# Mutations in a nanobody directed at ribosomal protein uS11c

The target was the small ribosomal subunit protein uS11c from Halimedineae.

Target sequence: MKNLNILVIHIKATFNNTILTLTNKRGQVLIWVSAGSCGFKGTKKGTAFAAKKVVEIFQKKSNDYFVRCQKIQIFVSGIGPGRGKTLRGLNFQKLKKLILIREMTKIPHNGCRPPRKRRL

Starting nanobody, numbered sequentially along the chain: QVQLQESGGGLVQAGGSLRLSCVASGRISDLTLMVWFRQAPGKERKFVAAIMGGQAKYAESVKGRFTISRDNAKNTVHLQMNSLKPEDTAVYYCHSDHLYSDPEYWGKGTQVTVSS

Backbone model:
């Protein structure tokens, strides 16, 4: 019987921030990185540049987990500039391990409040 | 909807301690990023400390002096601030950001004043 080690990468990329979180299947947080924790401030936290830095640090910190896991899922939320950068920047030699990308964005983005600069 | 209320601010002499609390009126979970920010007069808000699940991070200026902790059962986050310095004087804001839900939430802030 195989023991399956599944990791979940949670991406939240809004106009105000980029956050990457690594959990196991049970939802326990193993690693997280945000633009704020990387030193970006104010409006710079929501930029694509900040997202590239977040991905870079996240991959370095998570590498040992990635090597040892069997399968990876990605849950992505938000439509900010960091969304594309994080998805492309998670350059996985582990594409064979990636079994699921799930869209988690639920909020109507138009009409209620456009996700732009948020209050700090 | 989540509402955040900070408490525990006040006036303290340098070298002293304060414990801030942030109570959430709605659900918070291990997938909620809870953050303390501070804002000195005339300056932008700055990151102080954050916690998601059991993983905490700190701004370099507060490492070793401040400790963030959370109690999910009580929907509360704490910031223990030791060895306070006049440069720690600011309004401290609690902030929550859940990975999959609605907008970020901010508290109204609590004033911390450290006199020399």
């Amino acid at each position: 019987m195989k023991n399956l080690n599944i990791l979940v990468i949670h991406i939240k990329a809004t106009f105000n921030n980029t956050i990457l979180t690594l959990t196991n299947k049970r939802g326990q947080v193993l690693i997280w990185v945000s633009a704020g924790s990387c030193g970006f401030k104010g409006t710079k936290k929501g930029t694509a540049f900040a997202a590239k830095k977040v991905v870079e640090i996240f991959q370095k910190k998570s590498n040992d987990y990635f090597v040892r896991c069997q399968k990876i899922q990605i849950f992505v939320s938000g439509i900010g500039p960091g969304r594309g950068k994080t998805l492309r920047g998670l350059n996985f030699q582990k594409l064979k391990k990636l079994i699921l990308i799930r869209e988690m964005t639920k909020i109507p983005h138009n009409g209620c409040r456009p996700p732009r600069k948020r209050r700090l | 909807q989540v509402q955040l209320q900070e408490s525990g601010g006040g006036l303290v002499q340098a070298g002293g301690s304060l414990r801030l609390s942030c109570v959430a009126s709605g659900r918070i979970s291990d997938l909620t990023l809870m953050v303390w920010f501070r804002q000195a007069p005339g300056k932008e808000r700055k990151f102080v400390a954050a916690i998601m699940g059991g993983q905490a991070k700190y701004a370099e200026s507060v490492k070793g002096r401040f400790t963030i902790s959370r109690d999910n059962a009580k929907n509360t986050v704490h910031l223990q601030m030791n060895s306070l310095k006049p440069e720690d004087t600011a309004v401290y804001y609690c902030h929550s950001d859940h990975l999959y839900s609605d907008p970020e939430y901010w508290g109204k802030g609590t004033q911390v004043t450290v006199s020399s």

All structures and binding outcomes described here were predicted computationally, and none was measured in an experiment.

## D97Y + S101T + P103Q

In the binder's CDR3, D97 formed a salt bridge with target K12, S101 grazed the same lysine, and P103 made no lasting contact. Grafting these mutations onto the starting design greatly loosened its predicted grip, so the starting design remained the running best. The variant could not be placed reliably on the target. Tyrosine cannot form the salt bridge, which may have contributed, although the mutations were not separated.

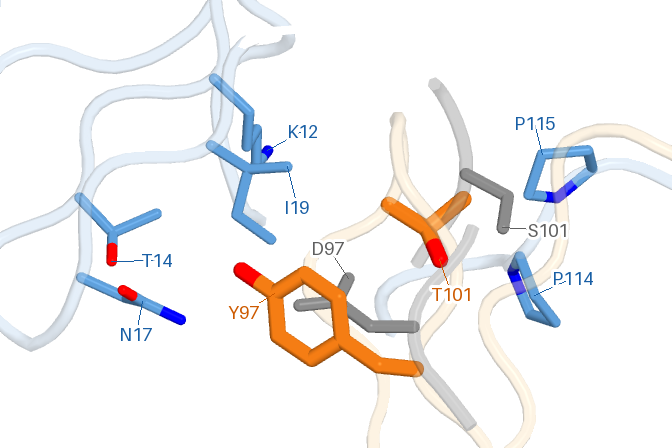
D97Y and S101T near target K12, T14, N17 and I19, with old side chains in gray, new ones in orange and target residues in blue. In every panel, a dashed line is a polar contact in that particular model; only those that persist from model to model count as bonds in the text.

## D97E

This mutation lengthened the acidic binder side chain paired with target K12 by one methylene. The variant was predicted to bind better than the running best and replaced it. E97 kept the salt bridge, lay against target I19 and hydrogen-bonded to target N17. The extra reach probably let the carboxylate engage N17 without giving up the lysine.

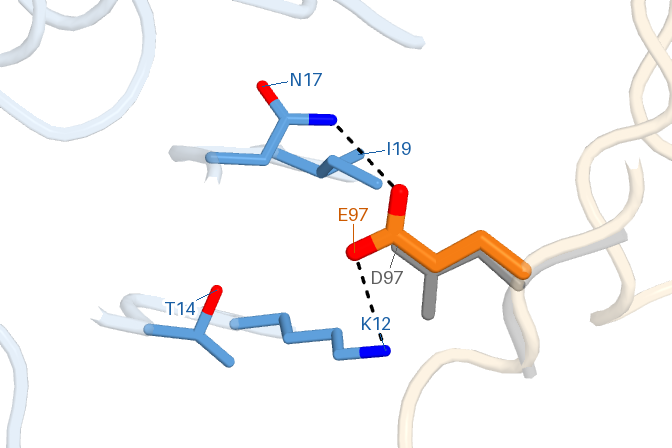
D97E beside target K12, T14, N17 and I19.

## K57T + H98F + Y100I

Binder K57, in CDR2, hydrogen-bonded to the backbone of target W32, touched W32 and S37, and sat near the like-charged K61. In CDR3, H98 made a backbone hydrogen bond to target K12, while Y100 hydrogen-bonded to target H10 and rested against H10, F75 and M104.

In the prediction, this variant fell far short of the running best. F98 kept its backbone bond, but T57 lost the bond to W32. I100 retained M104 and gained a backbone bond to target S77 while losing H10 and F75. The losses at binder positions 57 and 100 were both plausible causes.

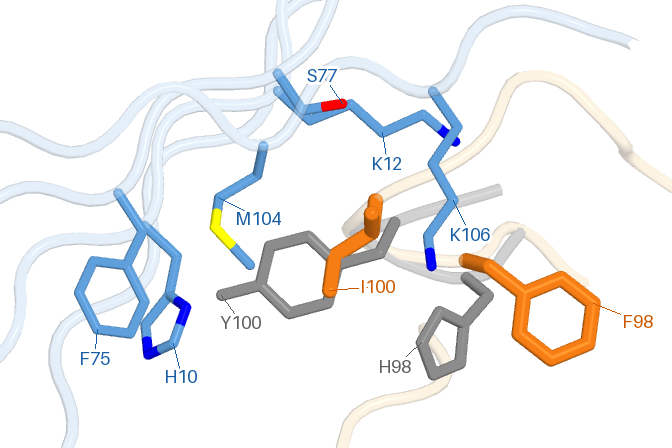
Y100I and H98F with target H10, K12, F75, S77 and M104.

## L31F

Binder L31, in CDR1, only brushed target H10, T23, G27 and V29. Introducing phenylalanine left the predicted grip about unchanged, and the mutation was not retained. The ring made firmer contact with H10 and G27, so there was evidently room for it, but the added contact brought no clear benefit.

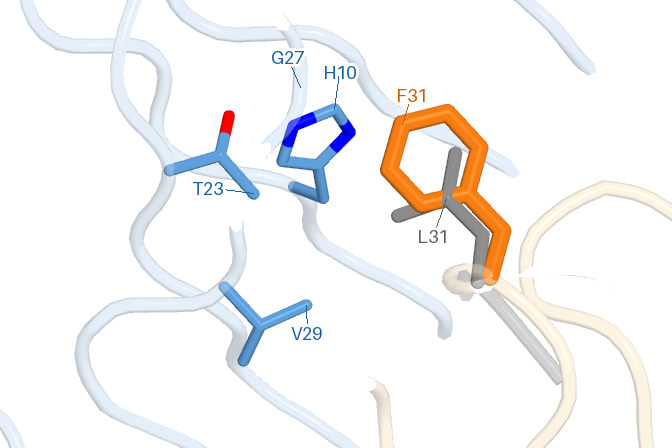
L31F among target H10, T23, G27 and V29.

## Y100L

This mutation replaced the binder tyrosine that hydrogen-bonded to target H10 and also touched F75 and M104. The variant was a far worse predicted binder than the running best and had no dependable binding orientation. Leucine lacks both the hydroxyl and the broad ring, and this particular design apparently relied on one or both.

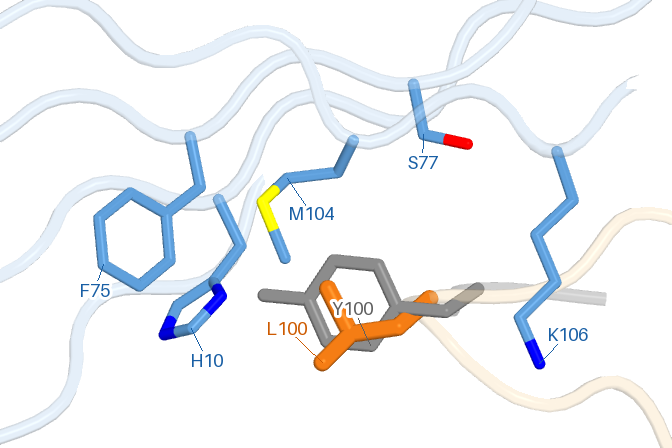
Y100L beside target H10, F75, S77 and M104.

## L33Y + G53L + Q55V

Binder L33, in CDR1, lay against target W32. In CDR2, G53 skimmed target V29, and Q55 touched V29 and L30 while making a backbone hydrogen bond to W32. The variant was computed to underperform the running best by a wide margin, with no well-defined complex. Larger side chains at binder positions 33 and 53 may have crowded the surface around W32 and V29.

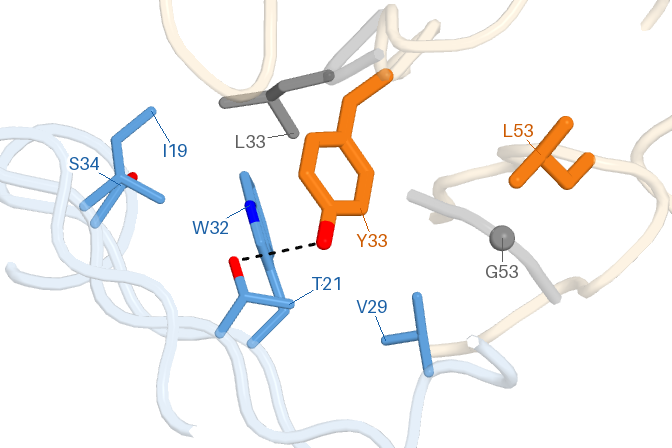
L33Y and G53L near target I19, T21, V29 and W32.

## L33V + K57E + Y100D

Binder L33 and K57 both contacted target W32, and Y100 covered target H10, F75 and M104. Adding these mutations to the running best sharply weakened its predicted hold, and its placement became uncertain. E57 might have complemented target K61, but any such benefit did not rescue a variant that also shortened a W32 contact and put a charge beside nonpolar F75 and M104.

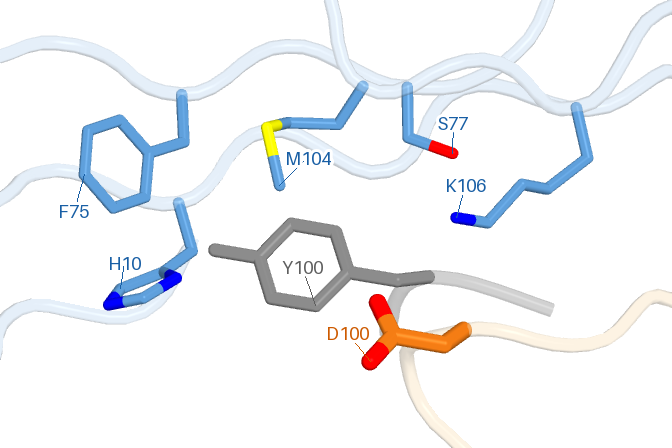
Y100D beside target H10, F75, S77 and M104.

## L33D

Here the binder leucine resting on target W32 was changed alone. The variant was predicted to be a much poorer binder than the running best and did not settle into a reliable pose. A carboxylate is costly to strip of water and a poor substitute for leucine against an indole ring, which probably explained the loss.

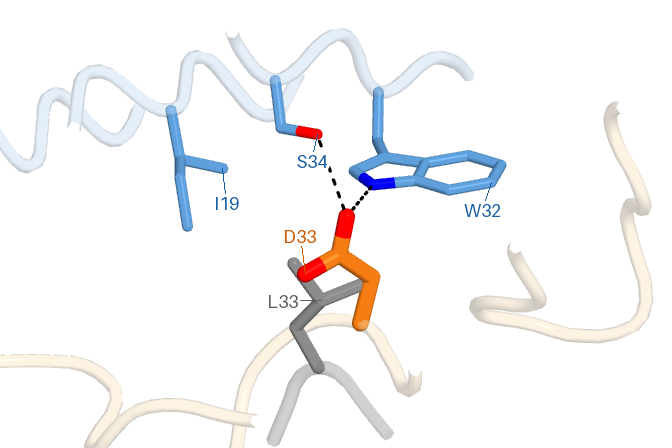
L33D near target I19, W32 and S34.

## K57M + E97Y + H98E

Binder K57 hydrogen-bonded to the backbone of target W32, E97 bonded to target K12 and N17, and H98 met K12 through a backbone bond. The modelled variant performed far below the running best.

M57 still touched W32 but could not donate a side-chain hydrogen bond. Y97 lay against N17 and I19 without the salt bridge or hydrogen bond, and binder L99 lost contact with target I19 and T21. E98 kept the backbone bond but formed no replacement salt bridge, suggesting that the acid's exact position mattered.

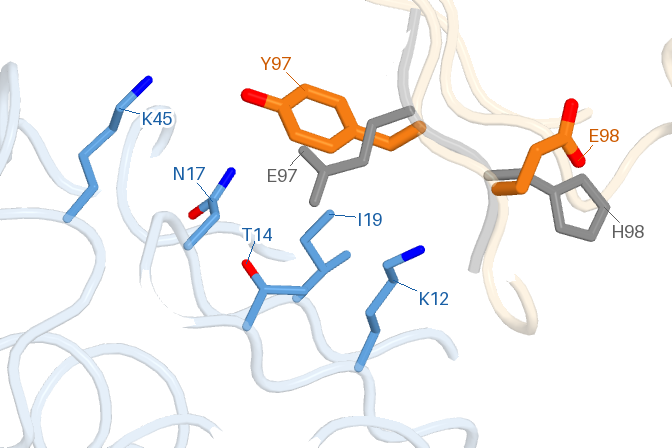
E97Y and H98E with target K12, T14, N17 and I19.

## D30L + L31F + G53H

Binder D30, L31 and G53 all made only glancing contact with target V29, and L31 also brushed H10, T23 and G27. Grafting the mutations onto the running best greatly reduced its predicted grip and left no trustworthy pose. Because L31F alone had been tolerated, D30L, G53H or the combination was more likely responsible. Replacing glycine can restrict a loop's backbone as well as add bulk.

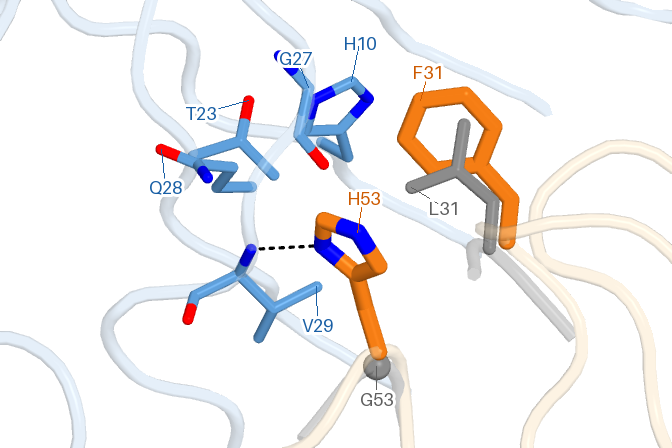
G53H and L31F near target H10, T23, G27 and V29.

## D30I + L31I + Y100Q

Binder D30 and L31 lightly touched the area around target V29, whereas Y100 was engaged with target H10, F75 and M104. This variant was expected to bind far worse than the running best, and its position on the target was unresolved. Glutamine can hydrogen-bond but lacks the aromatic face of tyrosine. That loss could have been enough, although the CDR1 mutations may have contributed.

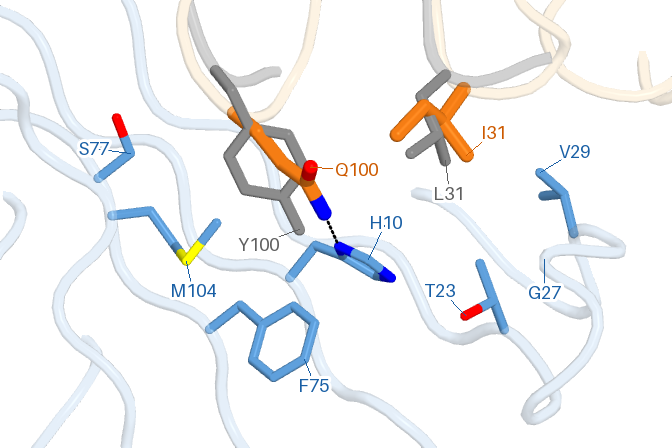
Y100Q and L31I with target H10, T23, V29, F75 and M104.

## M52L + K57Q + D102L

Binder M52, in CDR2, contacted target T21, V29 and W32. K57 bonded to the W32 backbone close to target K61, and D102, in CDR3, was only marginally in contact with target K12, T14 and I107. The variant outperformed the running best in the prediction, and all three mutations were carried forward.

L52 preserved the methionine's contacts. Q57 kept the bond to W32, added one to target S37 and removed the positive charge near K61. L102 reached target T105, while binder L99 gained a backbone bond to target S77 and E97 lost its close packing with K12. Glutamine's neutral amide offered an attractive explanation, but its contribution was not isolated.

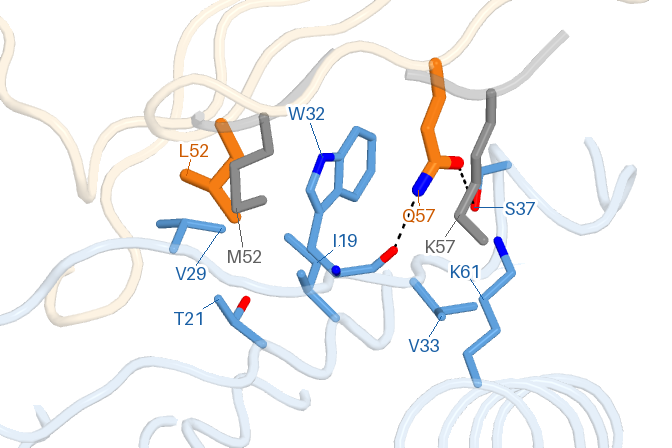
K57Q and M52L with target T21, V29, W32, S37 and K61.

## A50L + E104M + Y105I

Binder A50, in CDR2, sat against target W32. In CDR3, E104 grazed target T14 and N16, and Y105 had no persistent contact. These mutations markedly loosened the predicted grip of the running best, and no reliable complex emerged. Leucine may have been too large for the space beside W32, or the other mutations may have disturbed CDR3.

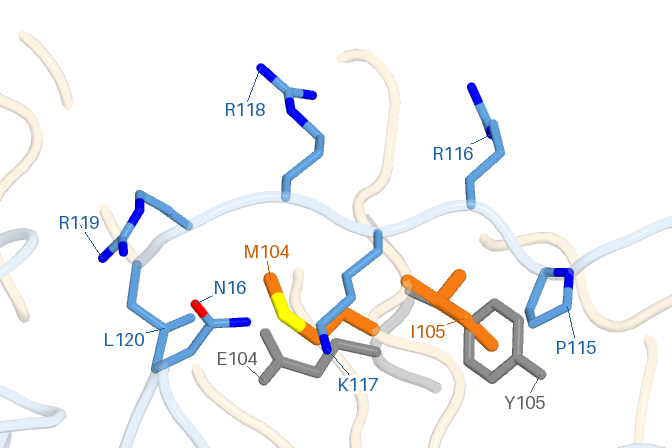
E104M and Y105I, overlaid on the earlier design's pose, near target N16 and P115 through L120.

## L31F + Q55V + L99I

Binder L31 brushed target T23, G27 and V29, and Q55 touched V29 and L30 and made a backbone bond to W32. L99, in CDR3, contacted target H10, I19 and T21, with a backbone bond to S77. The variant was a better predicted binder and became the running best.

F31 lay against H10, T23, G27 and V29. V55 touched V29 and W32 and preserved the backbone bond, which does not require a particular side chain. I99 kept only H10. Binder E97 regained its packing with target K12, and L102 left T105. Closer nonpolar contact around V29 and W32 may have outweighed the losses, but no single mutation could be credited.

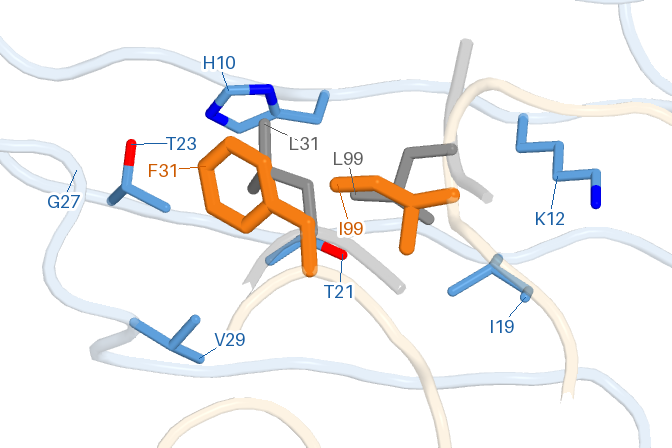
L99I and L31F with target H10, I19, T21, T23, G27 and V29.

## Y100L in the updated background

Binder Y100 still hydrogen-bonded to target H10 and contacted F75 and M104. With leucine in its place, the variant was predicted to perform much like the running best, which was kept.

L100 only skimmed target H10 and S77. Binder I99 gained contact with target T21 and framework K46 with target K41, while E97 lost its packing with K12. The same mutation had been very damaging earlier, so the intervening changes had apparently made the interface less dependent on tyrosine.

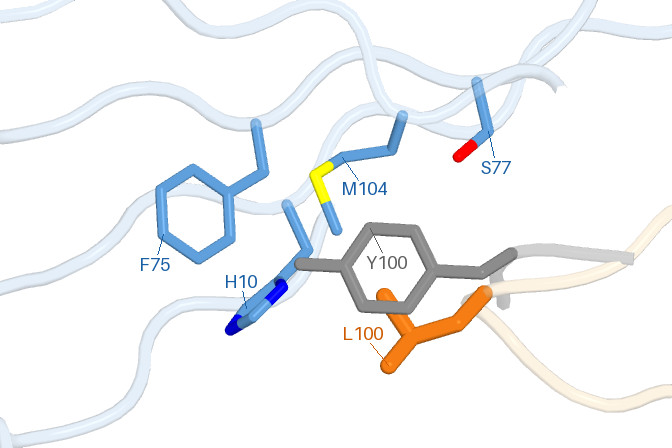
Y100L with target H10, F75, S77 and M104.

## L33Y + V55G + L102K

Binder L33 and V55 both touched target W32, with V55 also contacting V29 and making a backbone bond to W32. L102 lay loosely near target K12 and T14. Grafting these mutations onto the running best greatly weakened its predicted grip and left its orientation uncertain. Tyrosine may have crowded W32, glycine removed a nonpolar side chain, and lysine brought a like charge toward K12. Any of these could have contributed.

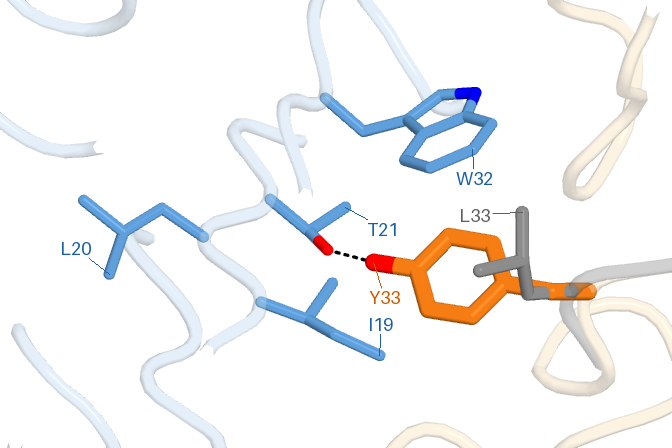
L33Y near target I19, T21 and W32.

## Final design and target preferences

The best design carried L31F + M52L + Q55V + K57Q + D97E + L99I + D102L. It was predicted to bind far better than the starting nanobody, with a confidently modelled interface.

Final sequence: QVQLQESGGGLVQAGGSLRLSCVASGRISDFTLMVWFRQAPGKERKFVAAILGGVAQYAESVKGRFTISRDNAKNTVHLQMNSLKPEDTAVYYCHSEHIYSLPEYWGKGTQVTVSS

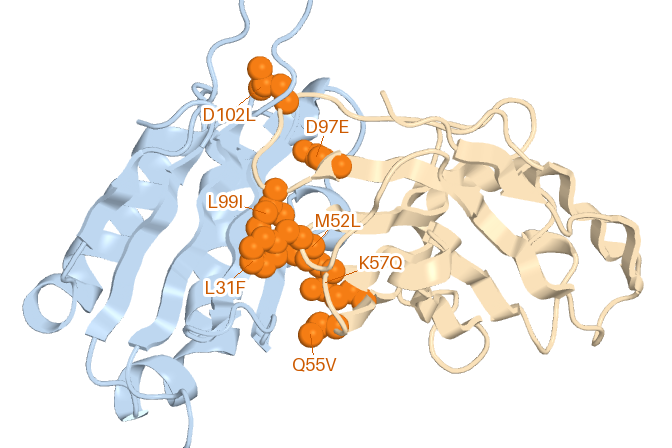
The final complex, with the target in pale blue, the binder in pale orange and side chains that differ from the start as orange spheres.

The predictions favored a compact nonpolar surface around target W32 and V29, supplied by binder L33, A50, L52 and V55. Binder F31 extended this surface toward target H10, although it gave no clear gain alone. At binder position 57, the favored designs came to use a neutral amide that bonded to the W32 backbone and S37 without repelling K61.

Near target K12, the predictions favored glutamate at binder position 97, the only improvement traced to a single mutation. Backbone bonds from binder H98 and S101 also held K12, and framework E44 paired with target K41. Binder I99 and Y100 covered target H10, and tyrosine remained the safer choice at position 100, since leucine was tolerated only in the later background.

The predictions argued most directly against an acid at binder position 33. Other replacements of L33, added bulk at binder positions 50 or 53, and tyrosine at position 97 also warranted caution, though they appeared only in combinations that fared poorly.